# An antibody interface on a cupin domain

A lysine, set on a strand near a cluster of histidines, marked the binding site on this cupin type-2 domain-containing protein from Chloroflexota. The binder was an antibody Fv. Nothing was measured at the bench: every structure and outcome was computed.

Target sequence: MPIQAKNSEVSARSIKVVEGKETHGDIRMKLMMSGDQMNMLEIKYAPGAGAPLHIHQHETVCYVVEGKVRITVGEEVFELGAGDSCIHPAGIPHGIEGVEQATVLEIKSPAQAIEQFLGTTS

Starting Fv: VH: EVQLVESGGGLVRPGRSLRLSCTVSGFTSDNYITSWVRQAPGKGLEWISFILSSGGGGTKEYAASVKGRFTISRDDSKNIAYLQMNSLKTEDTAVYYCTRLEYWYDGEIFLIEKIVWGQGTTVTVSS VL: DIQMTQSPSSLSASVGDRVTITCRTSQDILAFLAWYQQKPGKAPKLLIFDVDELDTGVPSRFSGSGSGTVFTLTISSLQPEDFAAYYCQQLKEAPYTFGQGTRLEIK

Predicted complex (target, then binder):
């Protein structure tokens, strides 16, 4: 596992699906660090781009590097700008949308079981 | 660099069995899907089975055309996947490819890192 | 099972032409679509995954688009080495079915 990454050397990927739901707008993601217990992602949202409400069983901590996002956690909706942060508790519906071009860092736990995602049957 | 080499193909009579092997070399992650895909002469590609890595829970799936007759398995100590083919029929005649999909998944986002194919091994089932 | 239908089944074209191949699915597969190229006697080669992400080393004249149930592979300026069979595959749910294939032949 690499212990450091140069941002300019990390390839961006388009994020089209989150938890089995299609995103909207242009969302780009860089996997900046990947460890045994957590990952760090850099995610860029075009204006109006976002993921619909979804649920997962791990925590996600978000930090806004630049721009502005609208975040939903449970029934709460709020906007965060550069320097602001939030947490998405496990098992709580959440979503995020760019109010303007925005860059967000997300730190979250390792992956869950892949079988559900791949649509396997019992 | 990941490389796959299939072996074990050959000429067999209907009703007999063969075991195919897929040997994996090079650096591999612990998050992958190993599949078998076949192509009958002059025909298209048919997915027939997969097995998830232990990091993915080890689940197996089969196409209806082979379910009950074929069994996929793996030996992680040797980096080998197997396809046991029982009760072979003439319509099982094909080139059999081993494939590996390496992925990253964090409970929300699924990313394909790499899809690799072997060169194939030929199975001919005839009287 | 998710059925994958490619059109056309075969196509004749000249070097330099723009070619489009369509893959239609019987169910919504979100963005879990890959495209493969296969030359005679060879294993399939990955071109595109996740609808529009080019695999390493694939020329930029190849592009993909689509969502849901309709997807396209485009070759913007056909080269001699592009005459091959092309297949789409869905990766949303097992069985991970392929389209029936499209043969691209030189005119």
């Amino acid at each position: 596992m690499p212990i450091q990454a140069k941002n300019s050397e990390v390839s961006a990927r388009s994020i089209k699906v989150v938890e089995g739901k299609e995103t909207h707008g242009d969302i780009r993601m860089k996997l900046m660090m990947s460890g045994d217990q957590m990952n760090m992602l850099e995610i860029k949202y075009a204006p109006g781009a976002g993921a619909p409400l979804h649920i997962h069983q791990h925590e996600t901590v978000c930090y806004v590097v630049e721009g502005k996002v609208r975040i939903t956690v449970g029934e709460e909706v709020f906007e965060l700008g550069a320097g602001d942060s939030c947490i998405h508790p496990a098992g709580i519906p959440h979503g995020i949308e760019g109010v303007e071009q925005a860059t967000v860092l997300e730190i979250k736990s390792p992956a869950q079981a892949i079988e559900q995602f791949l649509g396997t049957t019992s | 660099e990941v490389q796959l080499v299939e072996s074990g193909g050959g000429l067999v009579r209907p009703g007999r069995s063969l075991r195919l092997s897929c040997t994996v070399s090079g650096f591999t992650s612990d998050n992958y899907i190993t599949s078998w895909v076949r192509q009958a002469p002059g025909k298209g590609l048919e997915w027939i089975s997969f097995i998830l890595s232990s990091g993915g829970g080890g689940t197996k799936e089969y196409a209806a055309s082979v379910k009950g007759r074929f069994t996929i398995s793996r030996d992680d100590s040797k980096n080998i996947a197997y396809l046991q083919m029982n009760s072979l029929k003439t319509e099982d005649t094909a080139v059999y490819y081993c494939t590996r999909l390496e992925y990253w998944y964090d409970g929300e986002i699924f990313l394909i890192e790499k899809i690799v194919w072997g060169q194939g091994t030929t199975v001919t089932v005839s009287s | 099972d998710i059925q994958m239908t490619q059109s056309p089944s075969s196509l004749s074209a000249s070097v330099g032409d723009r070619v489009t191949i369509t893959c239609r699915t019987s169910q919504d597969i979100l963005a879990f679509l890959a495209w493969y190229q296969q030359k005679p006697g060879k294993a399939p080669k990955l071109l595109i995954f996740d609808v529009d992400e080019l695999d390493t080393g694939v020329p930029s004249r190849f592009s993909g688009s689509g969502s849901g149930t309709v997807f396209t592979l485009t070759i913007s300026s056909l080269q001699p080495e592009d005459f091959a069979a092309y297949y789409c595959q869905q990766l949303k749910e097992a069985p991970y079915t392929f389209g029936q294939g499209t043969r691209l032949e030189i005119k």

Binder residues carry H: for the heavy chain or L: for the light, numbered sequentially along each chain; unprefixed residues are the target's. Each candidate was built on and compared with the baseline, the best design up to that point.

## The flanking loops

With H:Y103F + L:L30H + L:D50F, computed binding went down. In CDR-L1, histidine hydrogen-bonded to the G20 backbone but gave up the leucine's packing on V17. In CDR-L2, L:F50 lay against K16 and could not keep the aspartate's salt bridge to R13, while H:F103 in CDR-H3 left I114. Any of these losses may have mattered.

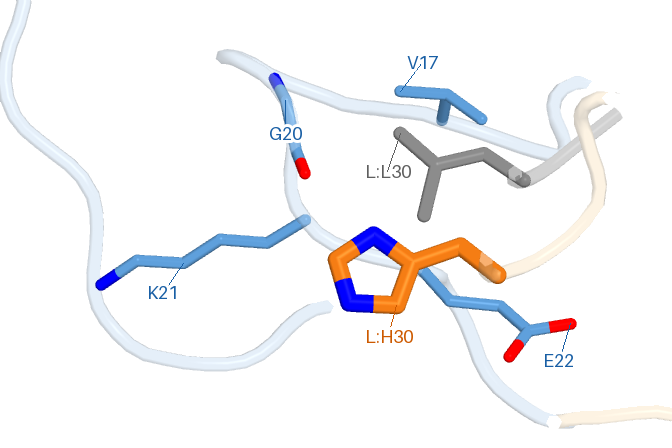
L:L30H beside V17, G20 and E22, with the old side chain gray, the new one orange and target residues blue. The close-ups each come from a single predicted structure, whose polar contacts are dashed; the discussion ignores those that don't recur across predictions.

H:L52R raised computed binding and became the baseline. This CDR-H2 leucine had rested against E115, whereas arginine hydrogen-bonded to T120. A long, positively charged donor probably suited a loop offering an acid, a hydroxyl and backbone carbonyls.

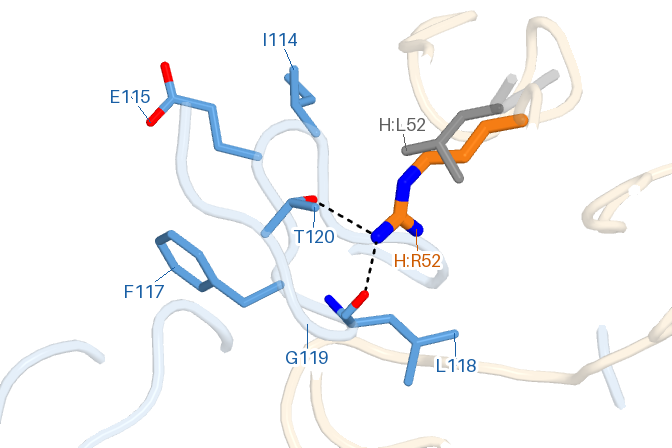
H:L52R with the target loop from I114 to T120.

Computed binding fell with L:L30Y + L:F32L + L:E93L. L:Y30 only grazed V17 and G20, and the smaller L:L32 lost touch with V17. New packing on T121 by L:L93, in CDR-L3, apparently did not compensate.

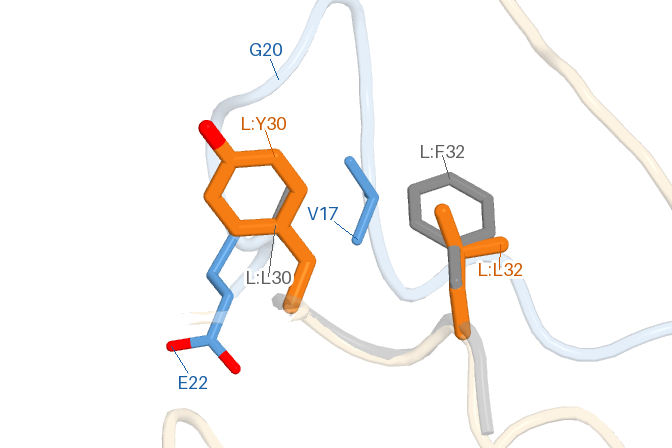
L:L30Y + L:F32L near V17, G20 and E22.

## CDR-H3 and the central pocket

H:F110L + H:E113D + L:D52Y sent computed binding sharply down. Previously H:F110 had packed on L118, H:E113 had brushed R13, and L:D52 had formed a salt bridge with K16. The candidate could not be placed reliably on the target, so the loss of a ring or a charge remained only a possible cause.

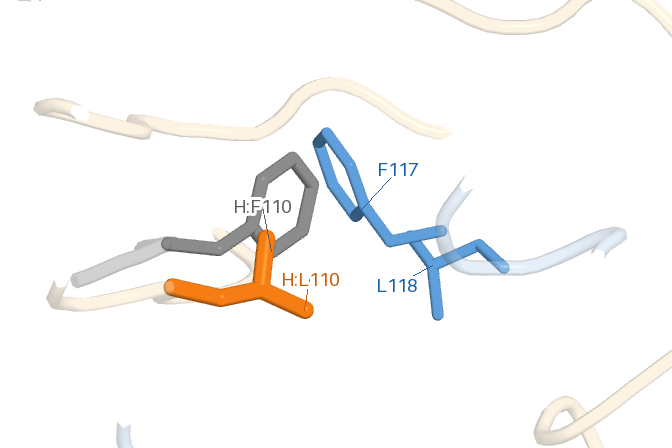
H:F110L with F117 and L118.

A steep drop in computed binding also followed H:Y105K + H:E108D + L:D52G. In the baseline, H:Y105 lay on Q116, and H:E108 hydrogen-bonded to H54 and paired with K108. The shorter aspartate may have lacked that reach, and glycine removed the charge facing K16. Again, no trustworthy complex emerged to separate these explanations.

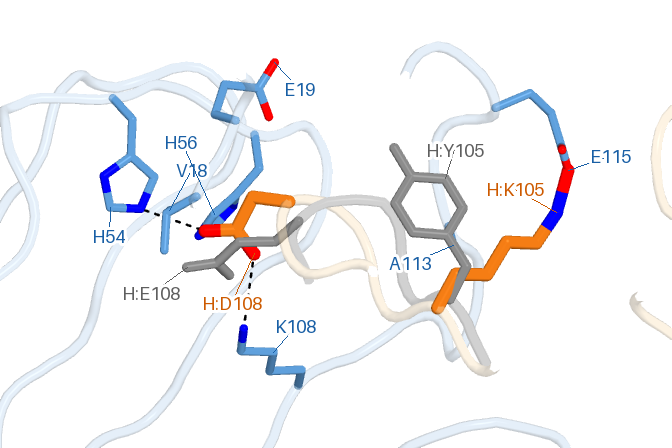
H:E108D + H:Y105K with H54, H56, K108, A113 and E115.

For H:D106S + H:G107N + H:I109K, computed binding went far down. Serine gave up the aspartate's salt bridge to K108. H:N107 gained hydrogen bonds to N39 and H58, and H:K109 paired with E106, though close to the like-charged K108. Meanwhile H:E108 lost its packing on H54 and H56, suggesting that the new contacts came at the expense of the loop's fit.

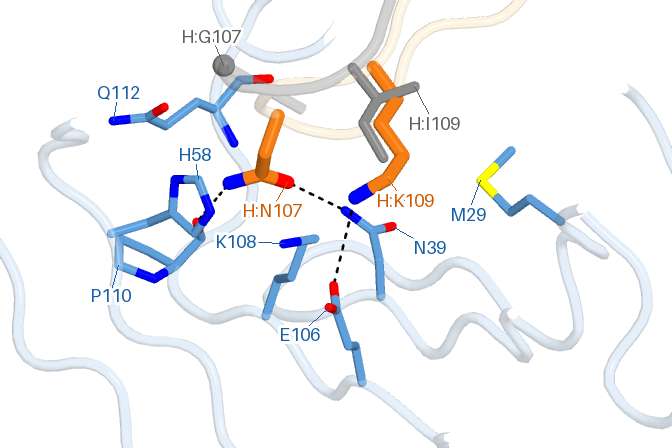
H:G107N + H:I109K among N39, H58, E106 and K108.

H:W104K + H:D106W + H:I109Y lowered computed binding. The antibody also bound in a different pose. H:W104 had covered L31, N39 and L41, but its replacement lay along S8 to S11. H:W106 met L31, F117 and L118 instead of H58 and K108, and H:Y109 reached I114 and E115. So broad a rearrangement could not be traced to one edit.

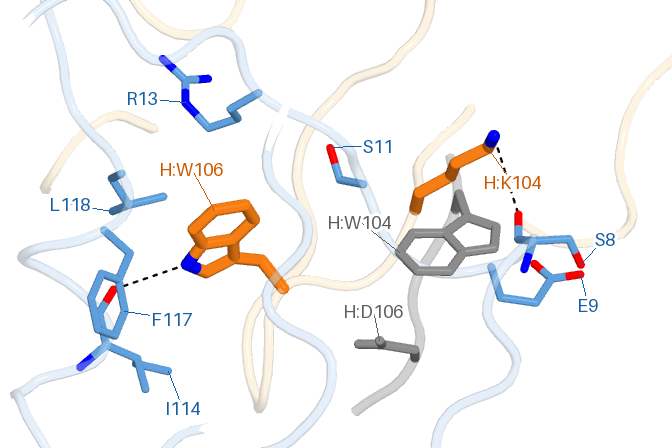
H:D106W + H:W104K near S8, S11, R13 and F117, with the old binder laid onto the new pose.

## The rim around V17 and L118

Computed binding went up with H:G55N + L:F32Y + L:Y96F, and all three entered the baseline. H:N55 in CDR-H2 made slight contact with I114, and L:Y32 kept a ring on V17. In CDR-L3, L:F96 packed on L118, where tyrosine had made no lasting contact. That nonpolar pairing was a plausible contributor, although it was not tested alone.

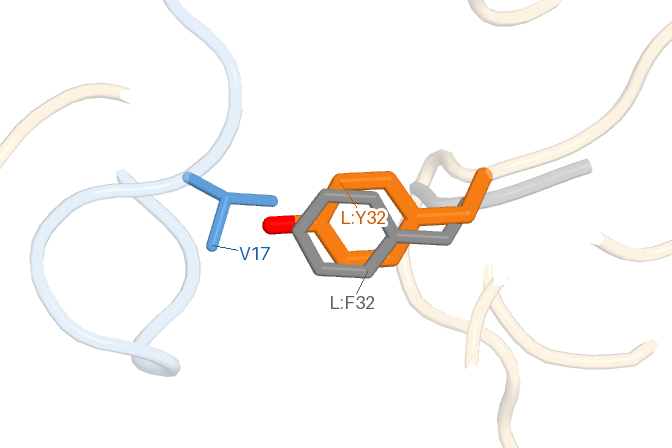
L:F32Y beside V17.

L:L30R by itself brought computed binding down steeply. Arginine stayed against G20 and E22 and hydrogen-bonded to the G20 backbone, but it lost V17. Histidine and tyrosine had also weakened that contact, so the leucine's nonpolar fit seemed to matter more than an added polar bond.

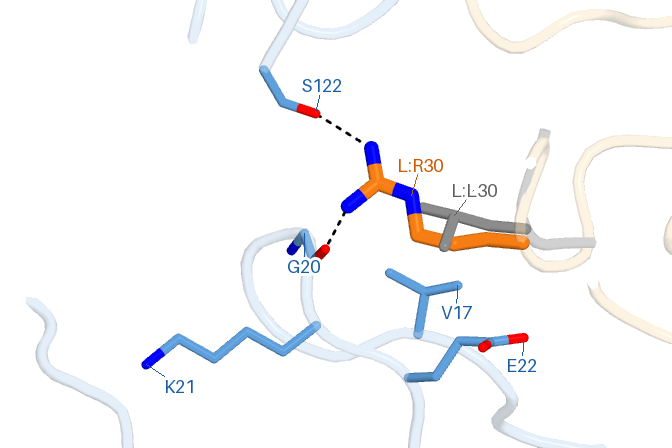
L:L30R with V17, G20, K21 and E22.

Under H:I33L + L:V51I + L:L91N, computed binding declined. H:L33 in CDR-H1 still packed on L118, L:N91 touched it as lightly as leucine had, and L:I51 gained contact with K16. Apart from H:E108 losing its packing on H58, the contacts offered little explanation.

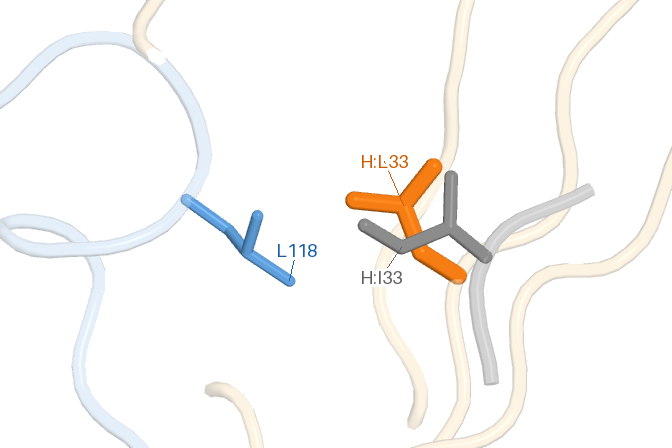
H:I33L against L118.

## The surface facing E115

H:R52L + H:Y103F + L:Y32F, which undid two earlier edits, reduced computed binding. Leucine packed on I114 and E115 but lost the hydrogen bond that arginine had been making to the L118 backbone. H:F103 shifted from E115 to I114, and L:F32 met F117 as well as V17. The result agreed with the earlier preference for H:R52.

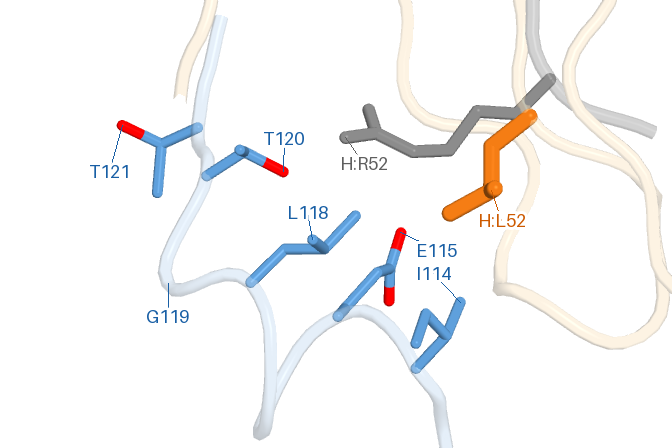
H:R52L with I114, E115, L118 and T120.

H:I33L + H:G58E + H:Y103F moved computed binding up and was carried forward. H:L33 loosened its contact with L118, H:E58 in CDR-H2 made no lasting target contact, and H:F103 stayed on E115. These contacts did not explain the gain. H:I33L and H:Y103F had each appeared in losing candidates, so neither could be credited individually.

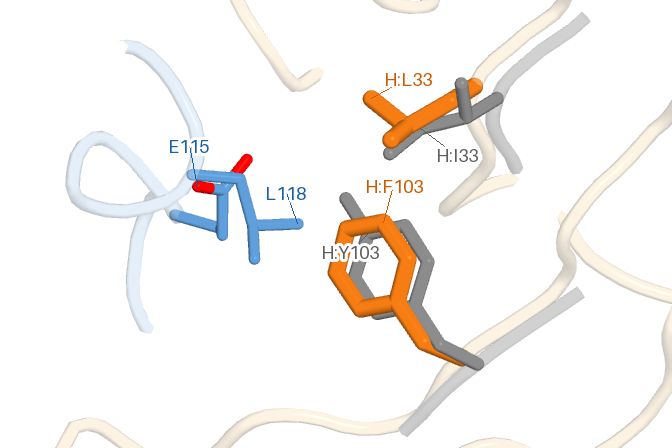
H:I33L + H:Y103F near E115 and L118.

## Charged partners in the pocket and at its edge

With H:I109H, computed binding went down. Isoleucine had only skimmed I15, M29, L41 and K108, whereas histidine packed on I15 and M29 and hydrogen-bonded to K108. A polar ring may have been costly in this largely nonpolar spot, despite the closer contact.

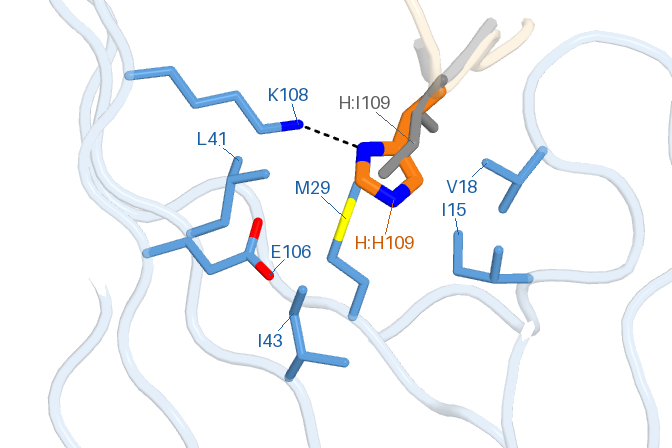
H:I109H among I15, M29, L41 and K108.

Computed binding dropped for H:N31T + H:R52K + L:D50N. H:T31 in CDR-H1 gained packing on I114. By then H:R52 had engaged both the backbone and the carboxylate of E115; lysine bonded to the F117 backbone instead. L:N50 kept the backbone bond to K16 but lost the salt bridge to R13, which L:E53 took up. The lost ion pairs were plausible causes, though neither was isolated.

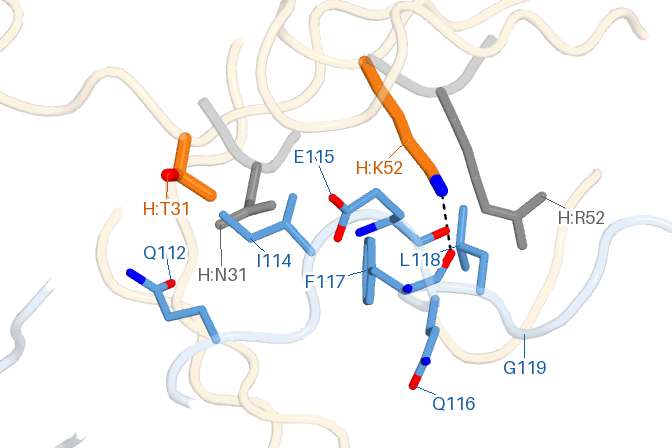
H:R52K + H:N31T along the target loop from Q112 to G119.

H:E108K drove computed binding far down. Lysine preserved much of the packing and the backbone bond to E19, and it even paired with E106. However, it lost the hydrogen bonds to H54 and H56 and put a positive charge beside the target's K108, formerly its salt-bridge partner. The pocket appeared to prefer an acid, in spite of nearby E106.

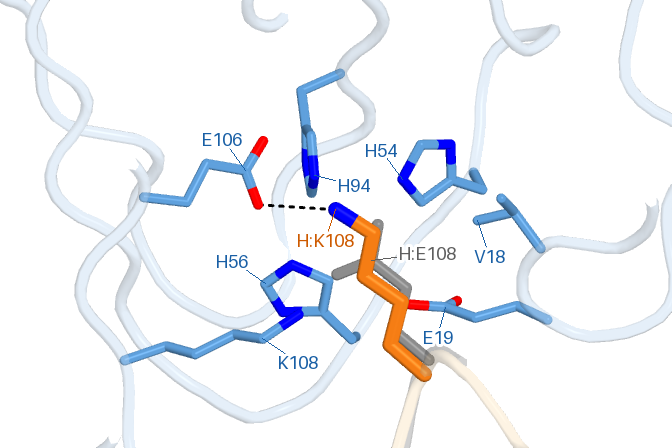
H:E108K with H54, H56, E106 and the target's K108.

## What the site asks of a binder

The best design combined H:I33L + H:L52R + H:G55N + H:G58E + H:Y103F + L:F32Y + L:Y96F. Its computed binding was far above that of the start, and its interface was predicted with confidence.

Final Fv: VH: EVQLVESGGGLVRPGRSLRLSCTVSGFTSDNYLTSWVRQAPGKGLEWISFIRSSNGGETKEYAASVKGRFTISRDDSKNIAYLQMNSLKTEDTAVYYCTRLEFWYDGEIFLIEKIVWGQGTTVTVSS VL: DIQMTQSPSSLSASVGDRVTITCRTSQDILAYLAWYQQKPGKAPKLLIFDVDELDTGVPSRFSGSGSGTVFTLTISSLQPEDFAAYYCQQLKEAPFTFGQGTRLEIK

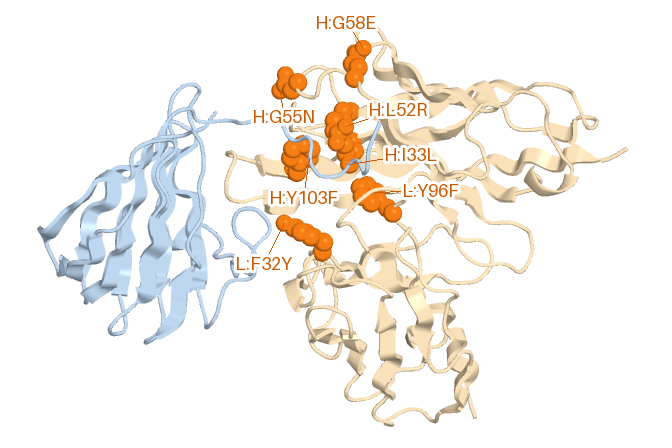
The final complex, with the target pale blue, the binder pale orange and side chains that differ from the start as orange spheres.

The predictions favored H:E108 facing H54, H56 and K108, leucine at L:L30 against V17, and H:R52 donating hydrogen bonds to the loop from E115 to T120. They also preferred the nonpolar H:I109 to histidine. Each of these preferences was supported by a single edit.

Less directly, they favored aromatic side chains at H:W104 for L31 and L41, at H:Y105 for A113 to F117, at H:F110 and L:F96 for L118, and at L:Y32 for V17. Acids at H:D106, L:D50 and L:D52 complemented K108, R13 and K16, respectively. The changes to avoid, by these predictions, were placing positive charge beside K108, stripping away those acids, and trading a nonpolar fit for an extra hydrogen bond.